The target was a DinB family protein from Roseobacteraceae: MNNPLIGPDWVRLMARYNAWQNRWLMPAILSLPPGEAERDRGAFFGSIRKTVSHLLWADEIWLSRFVGAARDGGGIAGSVDWAADIEDWAARRPGVDADIVAWAQDLTDCAGDLTWHSPMLGRQVSKPKGLLFTHFFNHQTHHRGQVHAMLTALGIETGASDVAFMPEDA

The starting binder was a 117-residue nanobody (VHH): EVQLVESGGGLVQPGGSLTLSCAASGFISSDDIVAWYRQAPGKKRELVAFIMKDDIPPYMDSVKGRFTISRDNAKNSVYLQMNSLRAEDTAVYYCAAFDLKRRKKSWGQGTLVTVSS

Computed backbone of the complex, before any changes:
């Protein structure tokens, strides 16, 4: 229906931003006292661990659709346990970030539709790639914001989040 | 298990400099995270700086431009160069190493930095 909303350079920027943000999140979360990552803090998914698990799940599943190798990831309910604990999340997150960067680097355009089976809707769905890539990165920022809020509530100084000031070599 | 020992803390005047050292008892892979944290009296521990692989070390805004983290693989050591010190930099400074593959965390016992006239 429409021309692409965004181009590959925007996708490459957002892939770098995701990786840049996760690099400071890992030492911040890994240094939490025992039990603090699991504590229900009233966030949408309750805890830091469940939120970063859900985010990891979503990134893996969406990326698998974008590269044409769709994975069975179950549903949203199981997503909070996709990573068993913070150590599992930290061991897996860098690889997923590298895969997103590699996908973005190889991307030649954002034109056309992606068709996938939506477990939520129980049917095939087709949407413009520009919209789905926007959804992908918007979802990351949304849930990282929830984690950021939980960390600041604990009094933890957080890293810079302003994409406008991301170092060029991040 | 890797043991970490910090050194180089002490009393310094505002505007002064210190170099903190963190000696590791064994090999730290370039894939691991090495980091410096600090904890001021009555405050929570906060991240100061870290290294992960060949990435340019990110610094927290409070220390950016004043502190530099580095590592010496031959000596299994990590350093924090602190310049232009301020009273609010007074804290116990901790070195940490996170072995992501083995899912292990190591912490030093800390070294005190006091910035005071």
């Amino acid at each position: 229906m429409n021309n692409p909303l965004i181009g590959p350079d925007w996708v490459r920027l957002m892939a770098r931003y995701n990786a840049w943000q996760n690099r400071w999140l890992m030492p911040a979360i890994l240094s939490l006292p025992p039990g603090e990552a699991e504590r229900d803090r009233g966030a949408f998914f309750g805890s830091i661990r469940k939120t970063v698990s859900h985010l990891l799940w979503a990134d893996e599943i969406w990326l698998s659709r974008f590269v044409g190798a769709a994975r069975d990831g179950g549903g949203i309910a199981g997503s909070v346990d996709w990573a068993a604990d913070i150590e599992d999340w930290a061991a897996r997150r860098p690889g997923v970030d590298a895969d997103i960067v590699a996908w973005a680097q190889d991307l030649t355009d954002c034109a056309g539709d992606l068709t996938w089976h939506s477990p939520m809707l129980g049917r095939q769905v087709s949407k413009p790639k520009g919209l789905l890539f926007t959804h992908f990165f918007n979802h990351q920022t949304h849930h990282r914001g929830q984690v950021h809020a939980m960390l600041t509530a604990l009094g933890i100084e957080t890293g810079a989040s302003d994409v406008a000031f991301m170092p060029e070599d991040a | 298990e890797v043991q970490l020992v910090e050194s180089g803390g002490g009393l310094v005047q505002p505007g002064g400099s210190l170099t903190l050292s963190c000696a590791a008892s064994g090999f730290i892979s370039s894939d691991d995270i090495v980091a410096w944290y600090r904890q001021a009296p009555g405050k929570k521990r906060e991240l100061v700086a870290f290294i992960m692989k060949d990435d340019i070390p990110p610094y927290m805004d409070s220390v950016k431009g004043r502190f530099t983290i580095s590592r010496d693989n031959a000596k299994n050591s990590v350093y924090l160069q602190m310049n232009s010190l301020r009273a609010e930099d007074t804290a116990v400074y901790y070195c940490a190493a996170f072995d992501l593959k083995r899912r292990k965390k190591s912490w030093g016992q800390g070294t005190l930095v006091t910035v005071s006239s």

Residues are numbered sequentially along each chain, not by an antibody scheme. The site was largely helical, comprising target residues from Arg23 to Ser31 and from Glu87 to Pro94, with neighbouring loops. It offered nonpolar surface at Met26, Pro27, Leu30, Ala90 and Ala91, a positive charge at Arg23, and an acidic patch at Asp85, Glu87 and Asp88. All structures and effects on binding described here were computed rather than measured.

With L100Q, the binder was predicted to hold the target far less firmly than the starting design did. Leu100, in CDR3, had rested against target Ala90, whereas the glutamine variant could not be placed reliably on the target. A polar amide was probably a poor partner for that nonpolar surface.

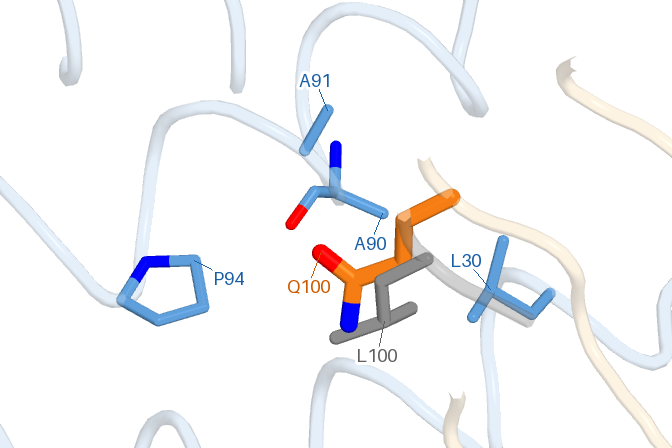
L100Q near target Leu30, Ala90, Ala91 and Pro94, with the old side chain gray, the new one orange and target residues blue. These views use one predicted model apiece and draw its polar contacts as dashes; the description keeps to bonds found in a majority of the models.

The pair F98S and L100R, also made in the starting design, appeared in the modelling to hurt binding severely. These CDR3 positions had covered target Leu30 and Ala90, respectively, and no dependable binding mode remained. Serine removed an aromatic ring and arginine introduced a charge, so either could have disrupted hydrophobic packing.

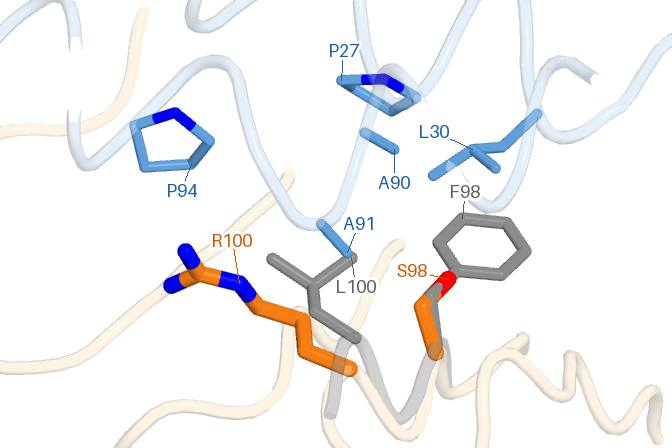
F98S and L100R laid onto the earlier design's pose, near target Pro27, Leu30 and Ala90.

Together, F50Y and R103K enhanced predicted affinity, and both were carried forward. In CDR2, Phe50 had touched target Arg23, Trp24 and Pro27; tyrosine, with its added hydroxyl, gave up Trp24 but hydrogen-bonded to the Arg23 backbone. In CDR3, the change to lysine moved the salt bridge from target Asp88 to Asp85. The whole binder also shifted, and its Lys64 paired with target Asp169, so the gain could not be assigned to one mutation or contact.

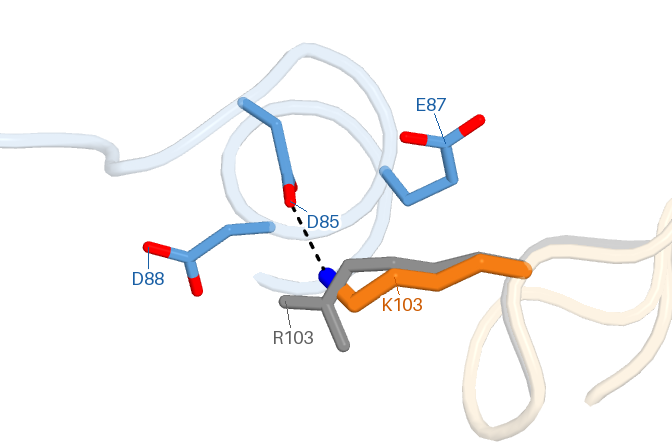
R103K near target Asp85, Glu87 and Asp88, with the old binder laid onto the new pose.

Y50F with L100I was expected to make the binder far less potent than the best design so far. Binder Leu100 had by now nestled among target Leu30, Glu87, Ala90 and Ala91, but the variant yielded no trustworthy complex. Isoleucine branches closer to the backbone and may have fitted badly there, although the Tyr50 hydroxyl was removed in the same step.

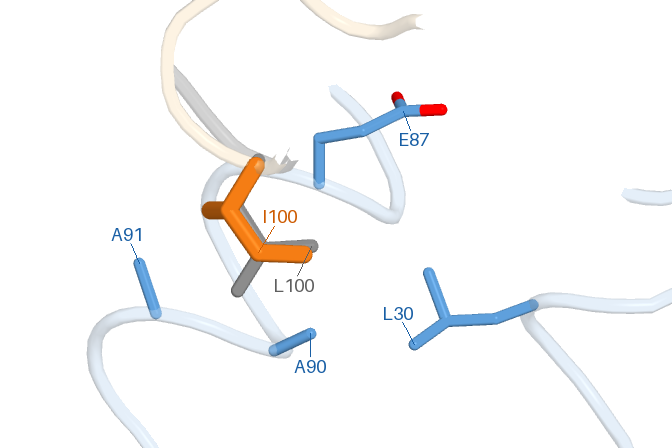
L100I laid onto the earlier design's pose, near target Leu30, Glu87, Ala90 and Ala91.

In the next trial, I33V and K103E were predicted to weaken binding greatly. Ile33, in CDR1, had touched target Met26, while Lys103 had lain against target Asp85 and Glu87. The variant's placement was uncertain, but glutamate would plausibly be repelled by those acids, and the shorter valine might reach Met26 less well.

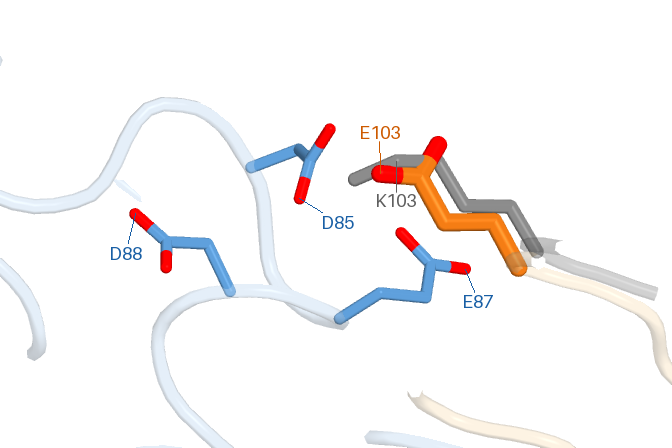
K103E beside target Asp85, Glu87 and Asp88.

With D99L, the modelled binder held the target more firmly, and this became the best design so far. Neither aspartate nor leucine at this CDR3 position made a lasting contact with the target, so the contacts did not explain the gain. An effect on the loop carrying binder Phe98 and Leu100 was one possibility.

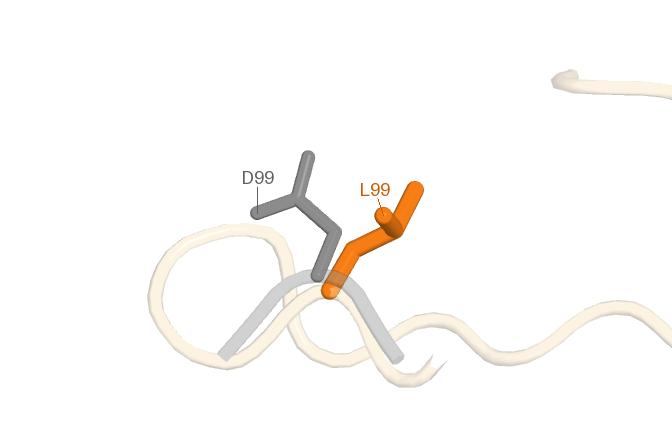
D99L, with no target residue close enough to be drawn.

Combining F98W with K103R seemed, by computation, to hurt binding badly. Binder Phe98 had lain against target Leu30 and Ser31, and Lys103 had paired with target Asp85; the variant found no convincing orientation. The larger indole may have crowded the helix, though the return to arginine could also have contributed.

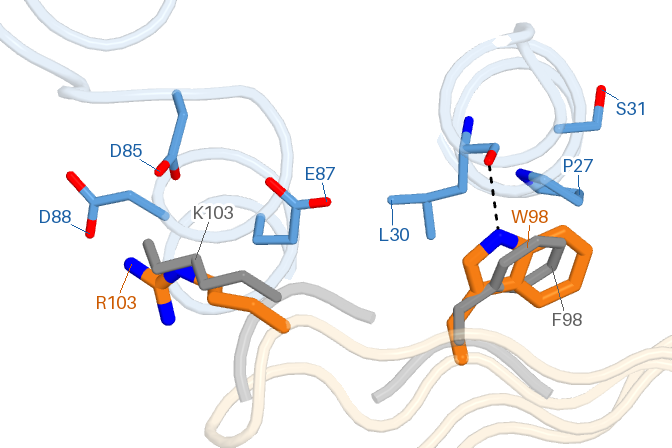
F98W and K103R near target Leu30, Ser31, Asp85 and Glu87.

The L100V and K105R substitutions reduced predicted affinity. Valine lost contact with target Leu30 and only grazed Glu87, Ala90 and Ala91. Further along CDR3, Arg105 kept lysine's hydrogen bonds to the backbone of target Leu30 and Leu32 and added a salt bridge to Glu87. The new charge pair apparently did not make up for the looser packing.

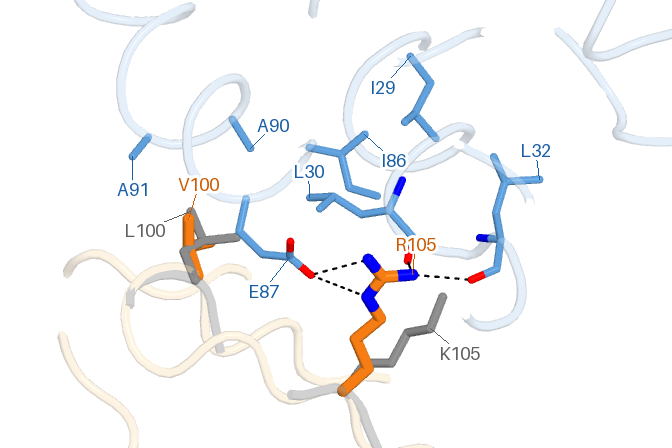
L100V and K105R near target Leu30, Leu32, Glu87, Ala90 and Ala91.

I33N with M52F was expected to leave the binder much less potent. Asparagine merely brushed target Met26 and Leu30, where isoleucine had packed against Met26, while phenylalanine in CDR2 kept methionine's contact with target Pro94. Binder Asp55 gained a salt bridge to target Arg23, but Tyr50 lost its hold on that residue. Poorer nonpolar packing and this rearrangement may both have mattered.

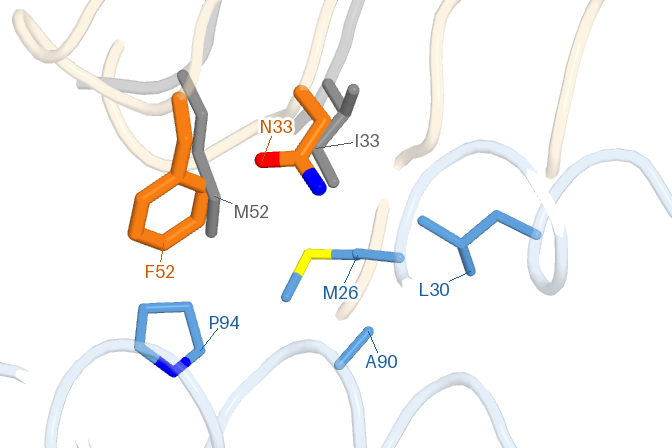
I33N and M52F near target Met26, Leu30, Ala90 and Pro94.

Y50L and L100Y were predicted to weaken binding sharply. Binder Tyr50 had spanned target Arg23, Met26 and Pro27, and no reliable complex emerged for the variant. Leucine could not supply the same ring or hydrogen bond, and tyrosine was perhaps too bulky for the space Leu100 had filled beside target Leu30 and Ala90.

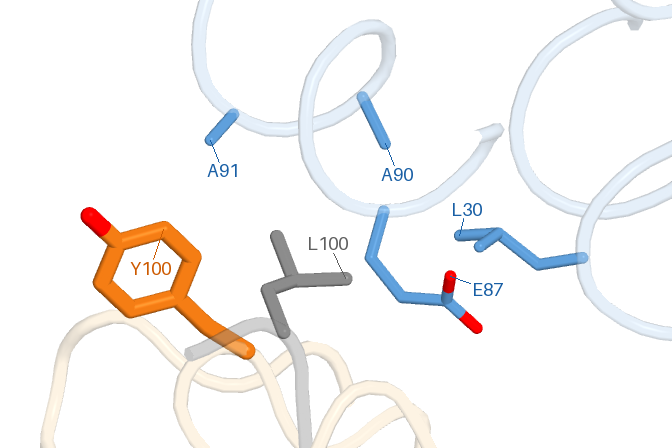
L100Y laid onto the earlier design's pose, near target Leu30, Glu87, Ala90 and Ala91.

With Y50F and P58D, the binder was predicted to hold the target about as firmly as before, and the pair was not retained. Phe50 lost the hydrogen bond to target Arg23 but picked up Trp24, as did framework Leu47. In CDR2, Asp58 replaced proline's packing against Arg23 with a salt bridge. These gains and losses may have roughly cancelled.

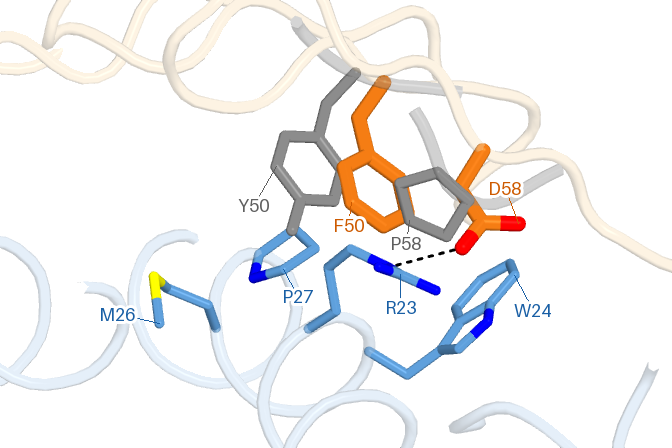
Y50F and P58D near target Arg23, Trp24, Met26 and Pro27.

K104S appeared neutral for computed binding and was not kept. Neither residue at this CDR3 position engaged the target consistently, which suggested that positive charge in the loop was useful mainly where it met a partner.

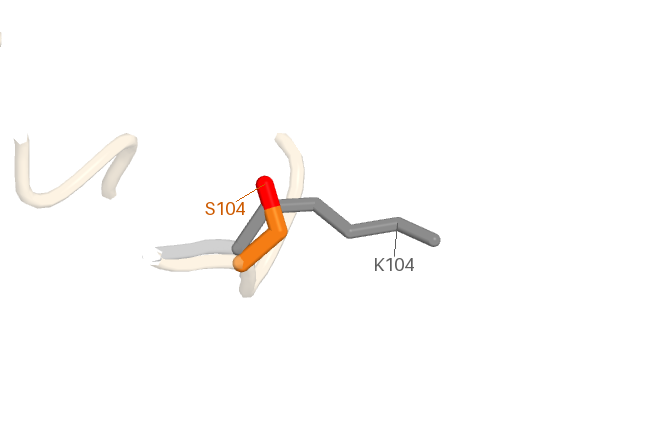
K104S, with no target residue near enough to be shown.

The Y50D and K103R substitutions greatly reduced predicted affinity. Binder Tyr50 had covered target Met26 and Pro27 and Lys103 had bridged to Asp85, but the variant's contacts could not be established. A small, charged aspartate probably suited that nonpolar surface poorly, despite target Arg23 nearby, although its effect was not separated from that of K103R.

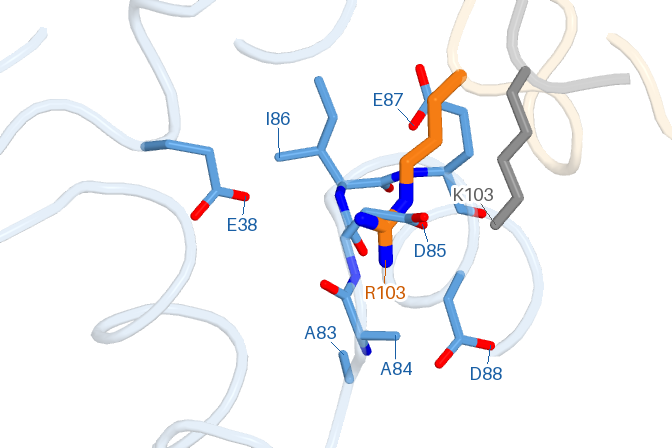
K103R laid onto the earlier design's pose, near target Asp85, Glu87 and Asp88.

F98V was expected to make the binder far less potent than the best design so far. Without the ring that had rested on target Leu30 and Ser31, the binder had no well-defined placement. Because valine is also nonpolar, this single mutation suggested that size and shape mattered here beyond hydrophobicity alone.

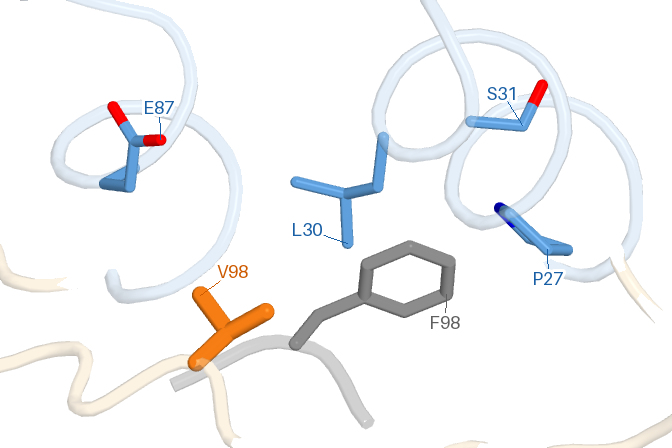
F98V near target Pro27, Leu30, Ser31 and Glu87.

Y50F and P57T were predicted to strengthen binding greatly, and both were kept. Phe50 again traded the hydrogen bond and the Met26 contact for target Trp24. Binder Leu47 and Pro58 also settled against Trp24, and Met52 reached target Arg23, while some framework contacts were lost. Position 57, in CDR2, made no persistent contact as either proline or threonine. Since Y50F had brought no gain alongside P58D, a freer backbone at 57, the retention of Pro58, or both may have made the difference.

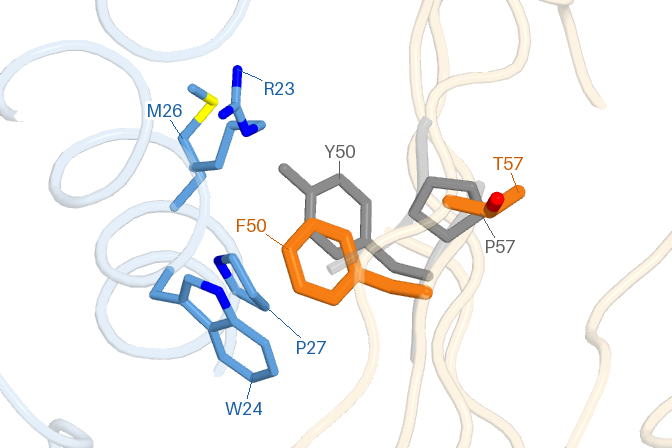
Y50F and P57T near target Arg23, Trp24, Met26 and Pro27.

The best design overall, predicted to bind far better than the start, carried P57T, D99L and R103K, with position 50 back at phenylalanine: EVQLVESGGGLVQPGGSLTLSCAASGFISSDDIVAWYRQAPGKKRELVAFIMKDDITPYMDSVKGRFTISRDNAKNSVYLQMNSLRAEDTAVYYCAAFLLKRKKKSWGQGTLVTVSS

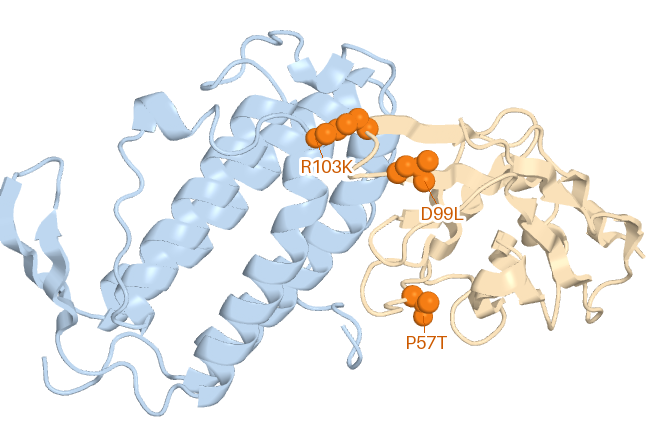
The whole final complex, with the target pale blue, the binder pale orange and side chains that differ from the start as orange spheres.

The predictions favored a closely fitted hydrophobic interface supported by polar contacts. Binder Phe98 and Leu100 covered the surface around target Leu30 and Ala90, and every variant that altered either fared worse. Position 50 did best with an aromatic ring, which in the best design joined Leu47 and Pro58 around target Trp24, while nonpolar Ile33 and Met52 covered target Met26. Binder Lys103 and Lys64 paired with target Asp85 and Asp169, and Tyr37 and Lys105 hydrogen-bonded to the target backbone. Away from direct contact, the predictions favored binder Leu99 and, together with Phe50, Thr57. They argued against shrinking Phe98 or making Leu100 polar and, on the weaker evidence of paired mutations, against enlarging either, placing a β-branched residue at 100, a polar one at 33, or an acid at 50 or 103.